# Tuning a helical minibinder against 6-carboxy-5,6,7,8-tetrahydropterin synthase

The starting design was a 65-residue minibinder that sat with its second and third helices against bacterial 6-carboxy-5,6,7,8-tetrahydropterin synthase. All structures here were predicted, and every verdict on binding was computed from them rather than measured.

Target sequence: MLLRKEFTFDAAHNLVEYHGKCERLHGHTYKLAVTLKGIPDKEGMIIDFCEVSSLVREKVVSKLDHAYLNDIVPQPTAEYIARWVWEQVEEPLRRPNCTLWSVEVWETATSCAVLTAEDFDRA

Starting design: GYNFDLDRSPRAAYDYLYRRVRGDPRLAMVLRILEETLTRVLRDGRASDRYRFRRLAEAYDRRSQ

Backbone model:
């Protein structure tokens, strides 16, 4: 069973080394979706939504919101922002009955990067 | 460019940056973020908001030209 919580934040970035040229500074309203995979416990919950919101807000949103992303995430593409988010929340969200399944970062209403647990299983 | 470290006035820095942007819609979202951060600085005076405002204003000044 999957449990999904969504967040928004406003931030700006510029990308470097694009054909040897820096892009101009851009601002976005990002959407972040955090999805957990698990089995409901005896109380019928995979995890408390308030607990997910508190952890993601503390570890991610409070740091990225209204920030210049280049100071936090080197080369802050949607893909690398998603990887950074995963690294911040994967352990804090781990429970015996659930694990982090995916992180989605949307730069626009129609464009996102999706990072899944499978993207880390390489030897 | 504008010296944000010596000014000590986030409002003056914002007004300087605003006047330099003449109808560039790509920077409109950045200006909105700066204005909202300025509002937080003036309302609450938090050091983290002042730092975010300064860093973004500096990036904006370098990239608005």
């Amino acid at each position: 069973m999957l449990l999904r919580k969504e967040f928004t934040f406003d931030a700006a970035h510029n990308l470097v080394e694009y054909h040897g040229k820096c892009e101009r500074l851009h601002g976005h309203t990002y959407k972040l979706a955090v999805t957990l995979k698990g089995i409901p416990d005896k109380e019928g919950m995979i995890i408390d939504f308030c607990e997910v919101s508190s952890l993601v807000r503390e570890k991610v949103v409070s740091k990225l919101d209204h920030a210049y992303l280049n100071d936090i995430v080197p080369q802050p593409t949607a893909e690398y922002i998603a990887r950074w988010v995963w690294e911040q929340v994967e352990e804090p969200l781990r429970r015996p009955n659930c694990t982090l399944w995916s992180v989605e970062v949307w730069e626009t209403a129609t464009s996102c990067a999706v990072l899944t647990a499978e993207d880390f299983d390489r030897a | 460019g504008y010296n944000f470290d010596l000014d000590r006035s986030p409002r003056a820095a914002y007004d300087y940056l605003y006047r330099r942007v003449r109808g560039d819609p790509r920077l409109a979202m950045v200006l909105r973020i700066l204005e909202e951060t300025l509002t937080r600085v003036l309302r609450d005076g938090r050091a983290s908001d002042r730092y975010r405002f300064r860093r973004l204003a500096e990036a904006y000044d370098r990239r608005s030209q």

Helix 2 of the binder lay across the target's strands. Its Met29 rested on target Asp10, Gly27, His28 and Thr29, its Val30 on Leu25 and His26, and its Ile33 on Asp10, Ala11 and His66. Farther along, binder Glu36 and Arg40 hydrogen-bonded to target His66, and Arg40 formed a salt bridge with target Asp65.

On helix 3, binder Arg52 reached the backbone of target Ser62, and binder Arg55 paired with target Asp71. The binder's Leu56 and Ala59 covered target Tyr68, while its Tyr60 and Arg63 met target Leu25. Each round was made from, and compared with, the best design so far, called the baseline.

## Around target Leu25 and Tyr68

Round 1 introduced R26H in helix 2, and the variant was predicted to bind better. Binder Arg26 had leaned on the target's His26 and hydrogen-bonded to it, whereas the new histidine only grazed that residue and target Leu25. Binder Met29 also lost its contact with target Thr29. These losses do not explain the gain, but R26H was carried forward.

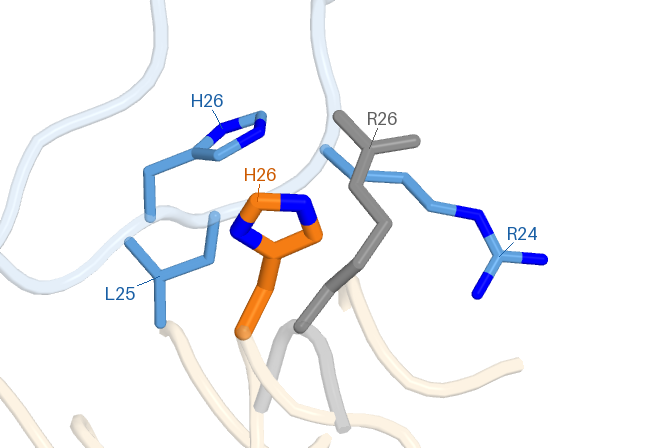
R26H beside target Arg24, Leu25 and His26, with the old side chain in gray, the new one in orange and target residues in blue. These views use one predicted model apiece and draw its polar contacts as dashes; the description keeps to bonds found in a majority of the models.

In round 2, L56K in helix 3 gave a design predicted to bind far worse. The leucine had nestled against Ala67 and Tyr68 in a target loop. The lysine variant could not be placed reliably on the target, so its contacts are unknown. A charged group is plausibly costly against a methyl group and an aromatic ring, where it would shed water with little in return. Leu56 stayed.

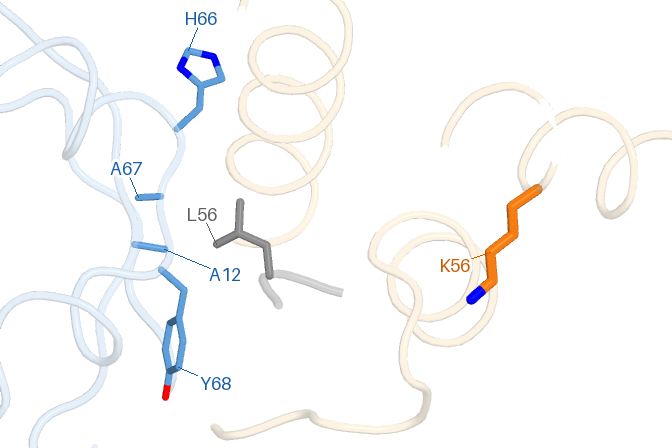
L56K, overlaid on the baseline's pose, with target Ala12, His66, Ala67 and Tyr68.

With Y60I in round 3, the design was predicted to bind better. By this stage the tyrosine, on helix 3, only brushed target Leu25, and the isoleucine did likewise. Elsewhere, binder Val30 gained a contact with target Ala12, while binder Leu56 came away from target Ala67. Removing the ring may have let the helices settle differently, though nothing at position 60 itself accounts for the result. Y60I joined R26H in the baseline.

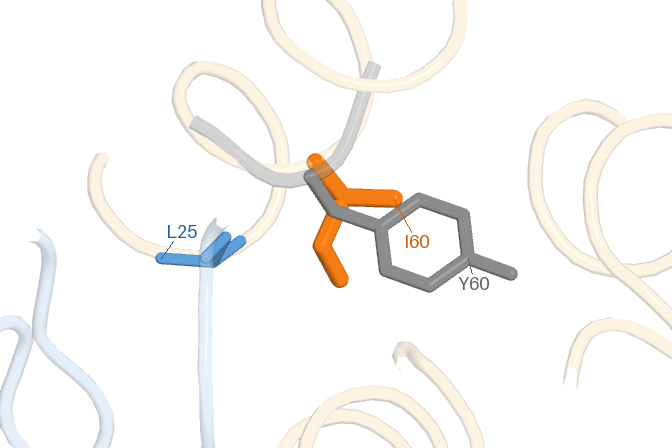
Y60I next to target Leu25.

## Target His66 and its neighbors

Round 4 made the helix 2 mutation E36H, and predicted binding became far worse. The glutamate had hydrogen-bonded to target His66 while lying close to the like charge of target Asp10. Histidine removed that apparent repulsion and still touched His66, but the hydrogen bond was gone, and binder Arg40 lost its hold on both target Asp65 and His66. Glu36 probably helped to position Arg40, a helical turn away, in a polar network worth more than the cost of the nearby charge. The glutamate was kept.

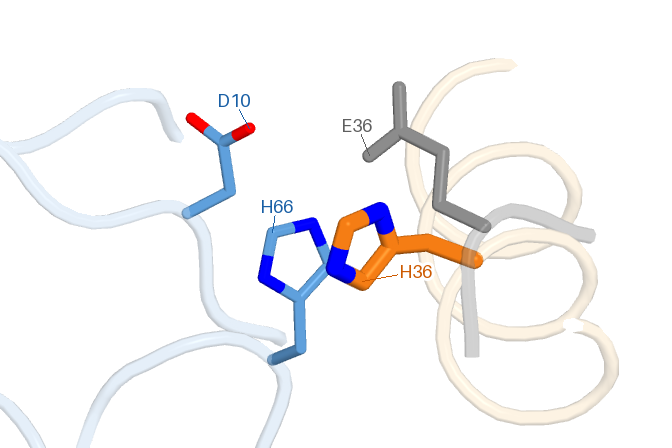
E36H with target Asp10 and His66.

The R52I variant of round 5 was predicted to bind far worse. From helix 3, the arginine had hydrogen-bonded to the backbone of target Ser62 and lain against Ala67. Isoleucine, shorter and without a side-chain donor, merely skimmed target His66 and Ala67, and binder Leu56 slipped off target Tyr68. The position seemed to need reach and a polar tip, and the mutation was dropped.

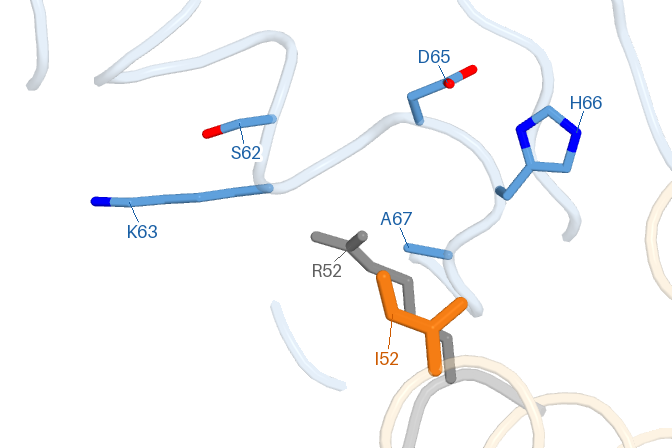
R52I with target Ser62, Lys63, Asp65, His66 and Ala67.

Round 6 brought I33V in helix 2, a variant predicted to bind far worse. Ile33 had fitted among target Asp10, Ala11 and His66, where a strand meets a loop. With valine, no dependable bound arrangement emerged. Valine is just as β-branched and only one carbon smaller, so the result suggests a close fit that depended on the isoleucine's full length. The baseline was unchanged.

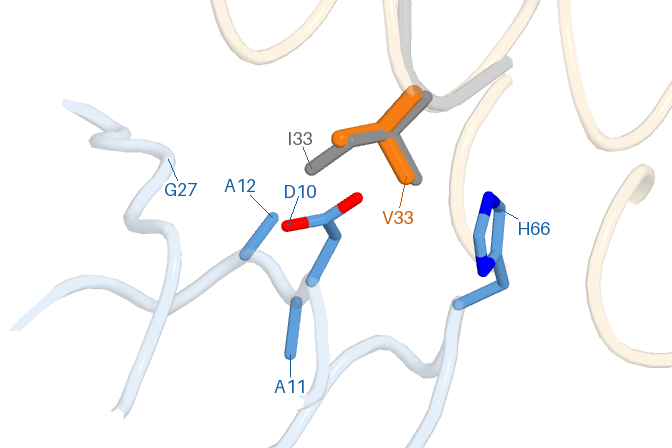
I33V with target Asp10, Ala11, Ala12, Gly27 and His66.

In round 7, R52K produced a design predicted to bind better. Lysine kept the arginine's hydrogen bond to the target Ser62 backbone and its contact with Ala67. It added a bond to the backbone of target Asp65 and packing against His66, while binder Leu56 regained target Ala67. Taken with R52I, this suggests that the site favored a long, positively charged donor, and that a compact ammonium group fitted among the backbone carbonyls better than a broad guanidinium. R52K entered the baseline.

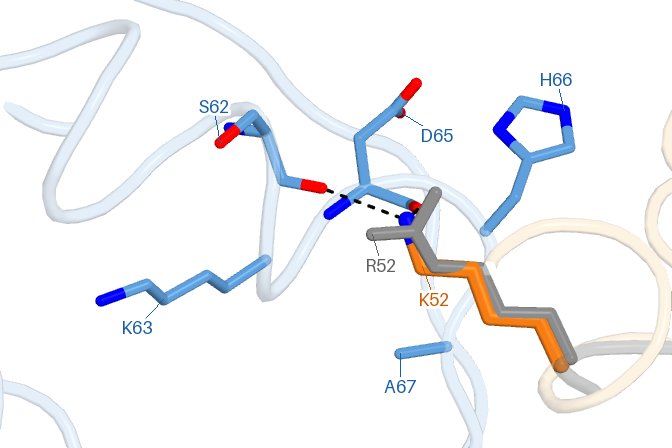
R52K with target Ser62, Lys63, Asp65, His66 and Ala67.

## The target's Leu25 loop and Asp10 strand

Round 8 combined L27Y in helix 2 with R63Q in helix 3, and predicted binding was about the same. Binder Leu27 had rested on target Leu25, whereas the tyrosine only just reached Arg24. Binder Arg63 had touched target Leu25 and hydrogen-bonded to Asn14; the glutamine lay against target Arg24 and Leu25 and bonded to the Leu25 backbone.

Binder His26 also gained a bond to that backbone, and binder Arg32 a salt bridge with target Asp10. However, binder Val30 left target Ala12, and binder Leu56 left target Ala67 and Tyr68. Polar gains may have offset lost packing, though the effects of the two mutations cannot be separated. Neither was kept.

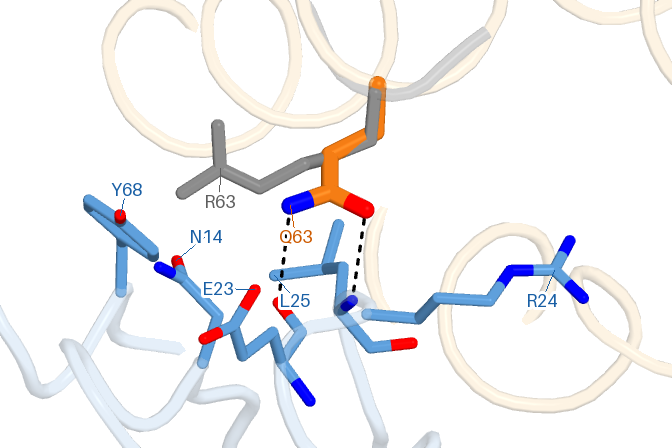
R63Q with target Asn14, Glu23, Arg24, Leu25 and Tyr68.

Round 9 tested I33Q, and the design was predicted to bind far worse. Glutamine met the same target residues as isoleucine, Asp10, Ala11 and His66, and even added a hydrogen bond to the Ala11 backbone. Elsewhere, the binder's Val30, Leu56 and Arg63 lost their respective contacts with target His26, Ala67 and Asn14. Burying an amide probably cost more than the new bond repaid, and its different shape may have disturbed the fit. Ile33 remained.

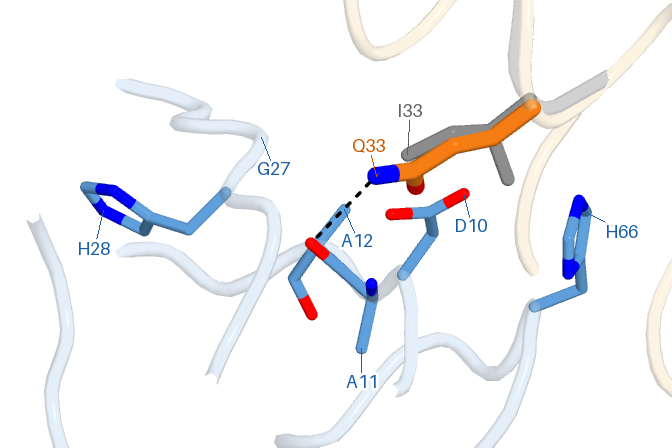
I33Q with target Asp10, Ala11, Ala12, Gly27, His28 and His66.

R32K, in round 10, left predicted binding essentially unchanged. This helix 2 arginine had made only glancing contact with target Asp10 and Thr29, and the lysine just brushed Asp10. Exchanging one positive side chain for another at so loose a contact apparently mattered little, and the baseline kept Arg32.

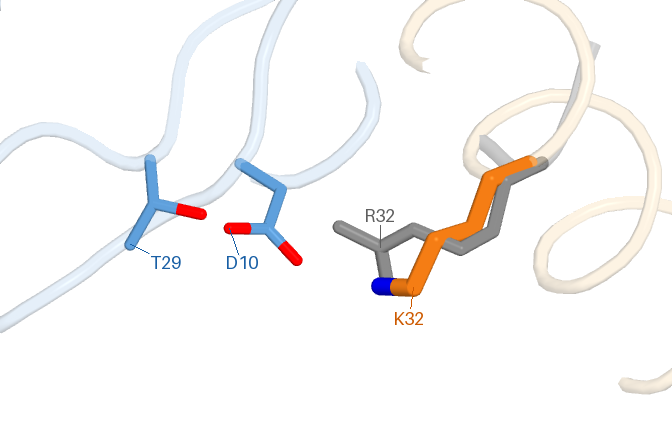
R32K with target Asp10 and Thr29.

## Helix 3 over target Tyr68

The L56V variant of round 11 was predicted to bind about as well as the baseline. Leucine had covered target Ala67 and Tyr68, while valine reached only Tyr68. Binder His26 lost contact with target Arg24, and binder Arg63 left target Asn14 and Leu25 and came near the like charge of Arg24. Set beside L56K, this suggests that nonpolar character mattered more than exact size at position 56. The valine was not adopted.

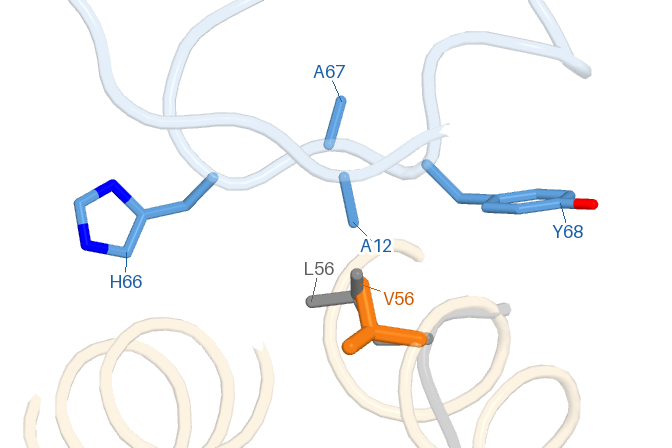
L56V with target Ala12, His66, Ala67 and Tyr68.

Round 12 introduced R62L, with no real change in predicted binding. The arginine had scarcely reached target Tyr68, and the leucine made no consistent contact. Binder Arg32 gained a salt bridge with target Asp10, while binder Arg63 lost its bond to target Asn14. Position 62 appeared to lie on the margin of the interface, and the baseline stood.

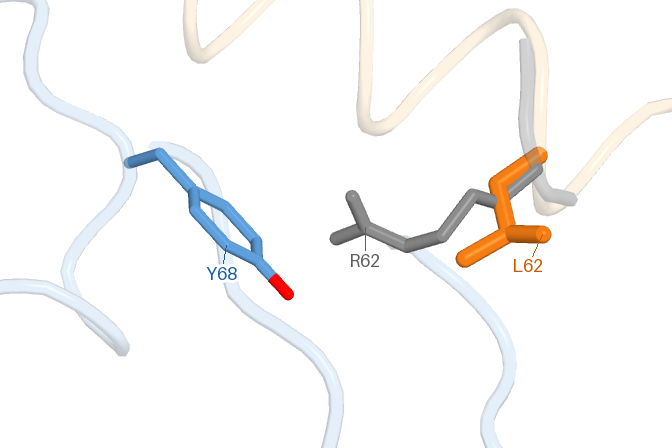
R62L near target Tyr68.

## From the center of the site to target Asp71

Round 13 paired I33V with K52Q, and the result was predicted to bind far worse. In the baseline, binder Ile33 sat against target Asp10, Ala11 and His66, and binder Lys52 bonded to the target backbone at Ser62 and Asp65. The double mutant had no trustworthy placement to compare with these. I33V alone had done similar damage on an earlier baseline and could have sufficed here, so the effect of K52Q remained unknown. Both were discarded.

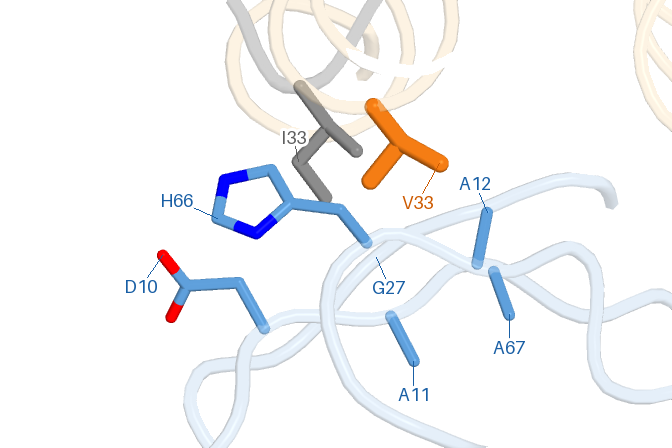
I33V with target Asp10, Ala11, Ala12, Gly27, His66 and Ala67.

With R55F in round 14, the design was predicted to bind worse. The helix 3 arginine had lain against target Asp71 and formed a salt bridge with it. Phenylalanine still touched the aspartate but offered its charge no partner, which is the likeliest reason for the decline. Binder Leu56 also lost target Ala67, and binder Ala59 lost target Leu25. Arg55 was retained.

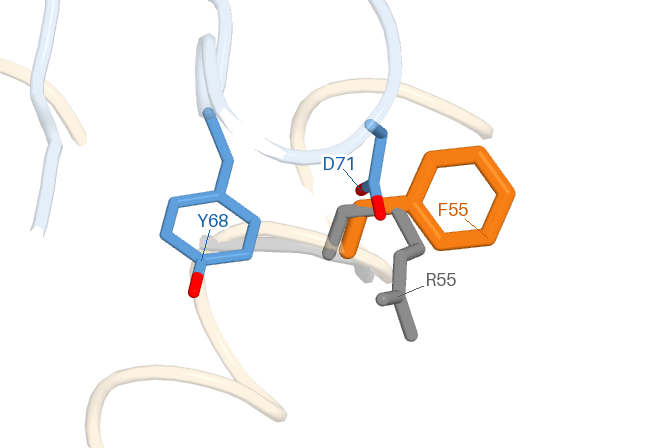
R55F with target Tyr68 and Asp71.

Round 15 made I33A, which was predicted to bind far worse. Alanine gave up the isoleucine's packing against target Asp10 and Ala11 and hardly reached His66. The binder's His26, Leu56 and Arg63 also lost their respective contacts with target Arg24, Ala67 and Asn14. Alanine and valine were presumably too small for this space, and glutamine too polar. Isoleucine again stayed.

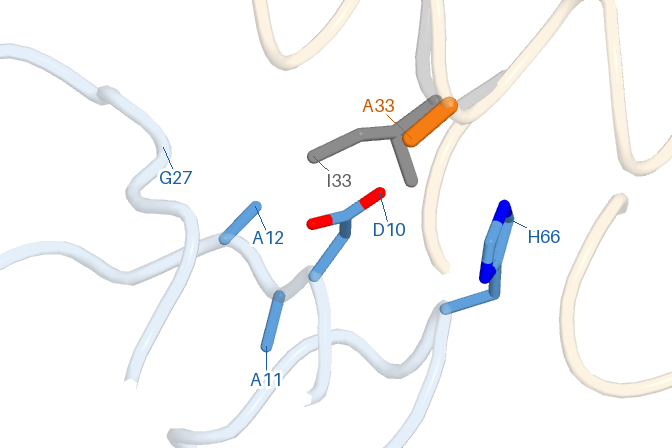
I33A with target Asp10, Ala11, Ala12, Gly27 and His66.

## Target Leu25 and the adjoining strand

In round 16, D24I and R63A together gave a design predicted to bind better. Position 24, in a binder loop, had no lasting contact with the target as either aspartate or isoleucine. At position 63, alanine kept the arginine's contact with target Leu25 but not its hydrogen bond to Asn14, and binder Ile60 lost a contact with target Leu25. The contacts leave the improvement unexplained, and neither mutation can be credited alone. Both were carried forward.

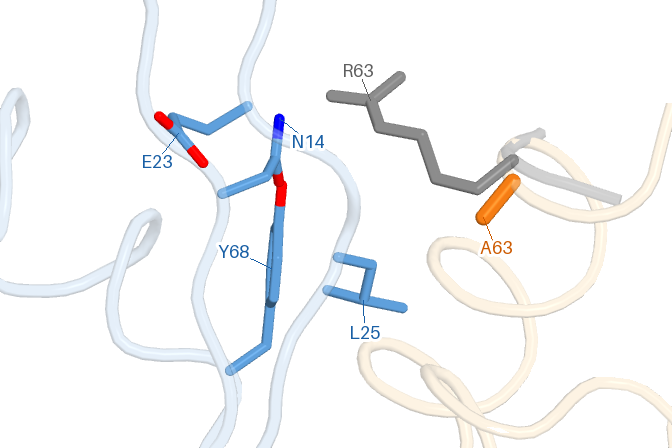
R63A with target Asn14, Glu23, Leu25 and Tyr68.

Round 17 combined M29L with R55N, and the variant was predicted to bind worse. Methionine had stretched across target Asp10, Gly27, His28 and Thr29, whereas the branched leucine covered only Gly27 and His28. Asparagine still touched target Asp71, with a hydrogen bond in place of the salt bridge. Binder Lys52 also lost target His66, and binder Leu56 lost target Ala67. Reduced coverage of the strands, the missing charge pair or both could have been responsible, and neither mutation was kept.

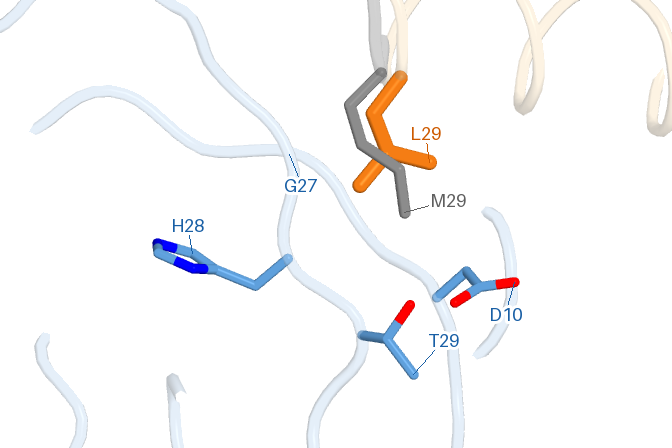
M29L with target Asp10, Gly27, His28 and Thr29.

## The interface as a whole

The best design overall came from round 16 and carried D24I, R26H, R52K, Y60I and R63A. It was predicted to bind far better than the start, and its interface was modelled with confidence.

Final design: GYNFDLDRSPRAAYDYLYRRVRGIPHLAMVLRILEETLTRVLRDGRASDRYKFRRLAEAIDRASQ

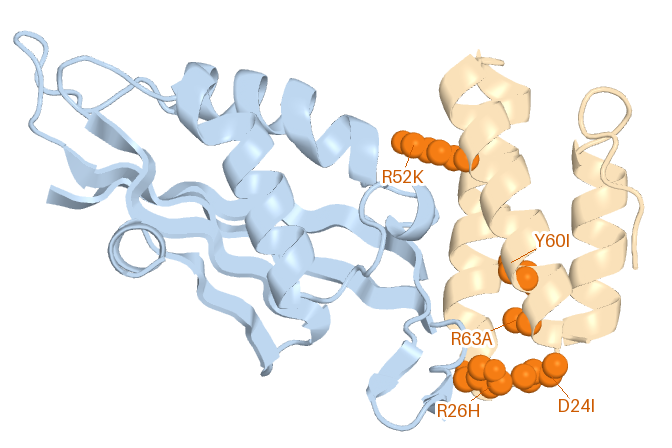
The final complex, with the target in pale blue, the binder in pale orange and the side chains that differ from the start as orange spheres.

On helix 2, the predictions favored isoleucine at position 33, fitted against target Asp10, Ala11 and His66, and the Glu36 and Arg40 pair engaging target His66 and Asp65. Binder Met29 and Val30 extended the packing across the strands, although neither was tested alone. On helix 3, the predictions favored lysine at 52 for the target's backbone carbonyls, arginine at 55 opposite target Asp71, and a nonpolar leucine or valine at 56 over target Tyr68.

The binder's margins were more forgiving. Positions 32 and 62 tolerated the changes tried, and smaller side chains at 26 and 60 were favored, as was Ile24 together with Ala63, for reasons the contacts did not reveal. The changes to avoid, by these predictions, were a smaller or polar residue at 33, a charge at 56, a short nonpolar residue at 52, loss of the positive charge at 55, and relieving the apparent repulsion at Glu36 at the expense of its hydrogen-bond network.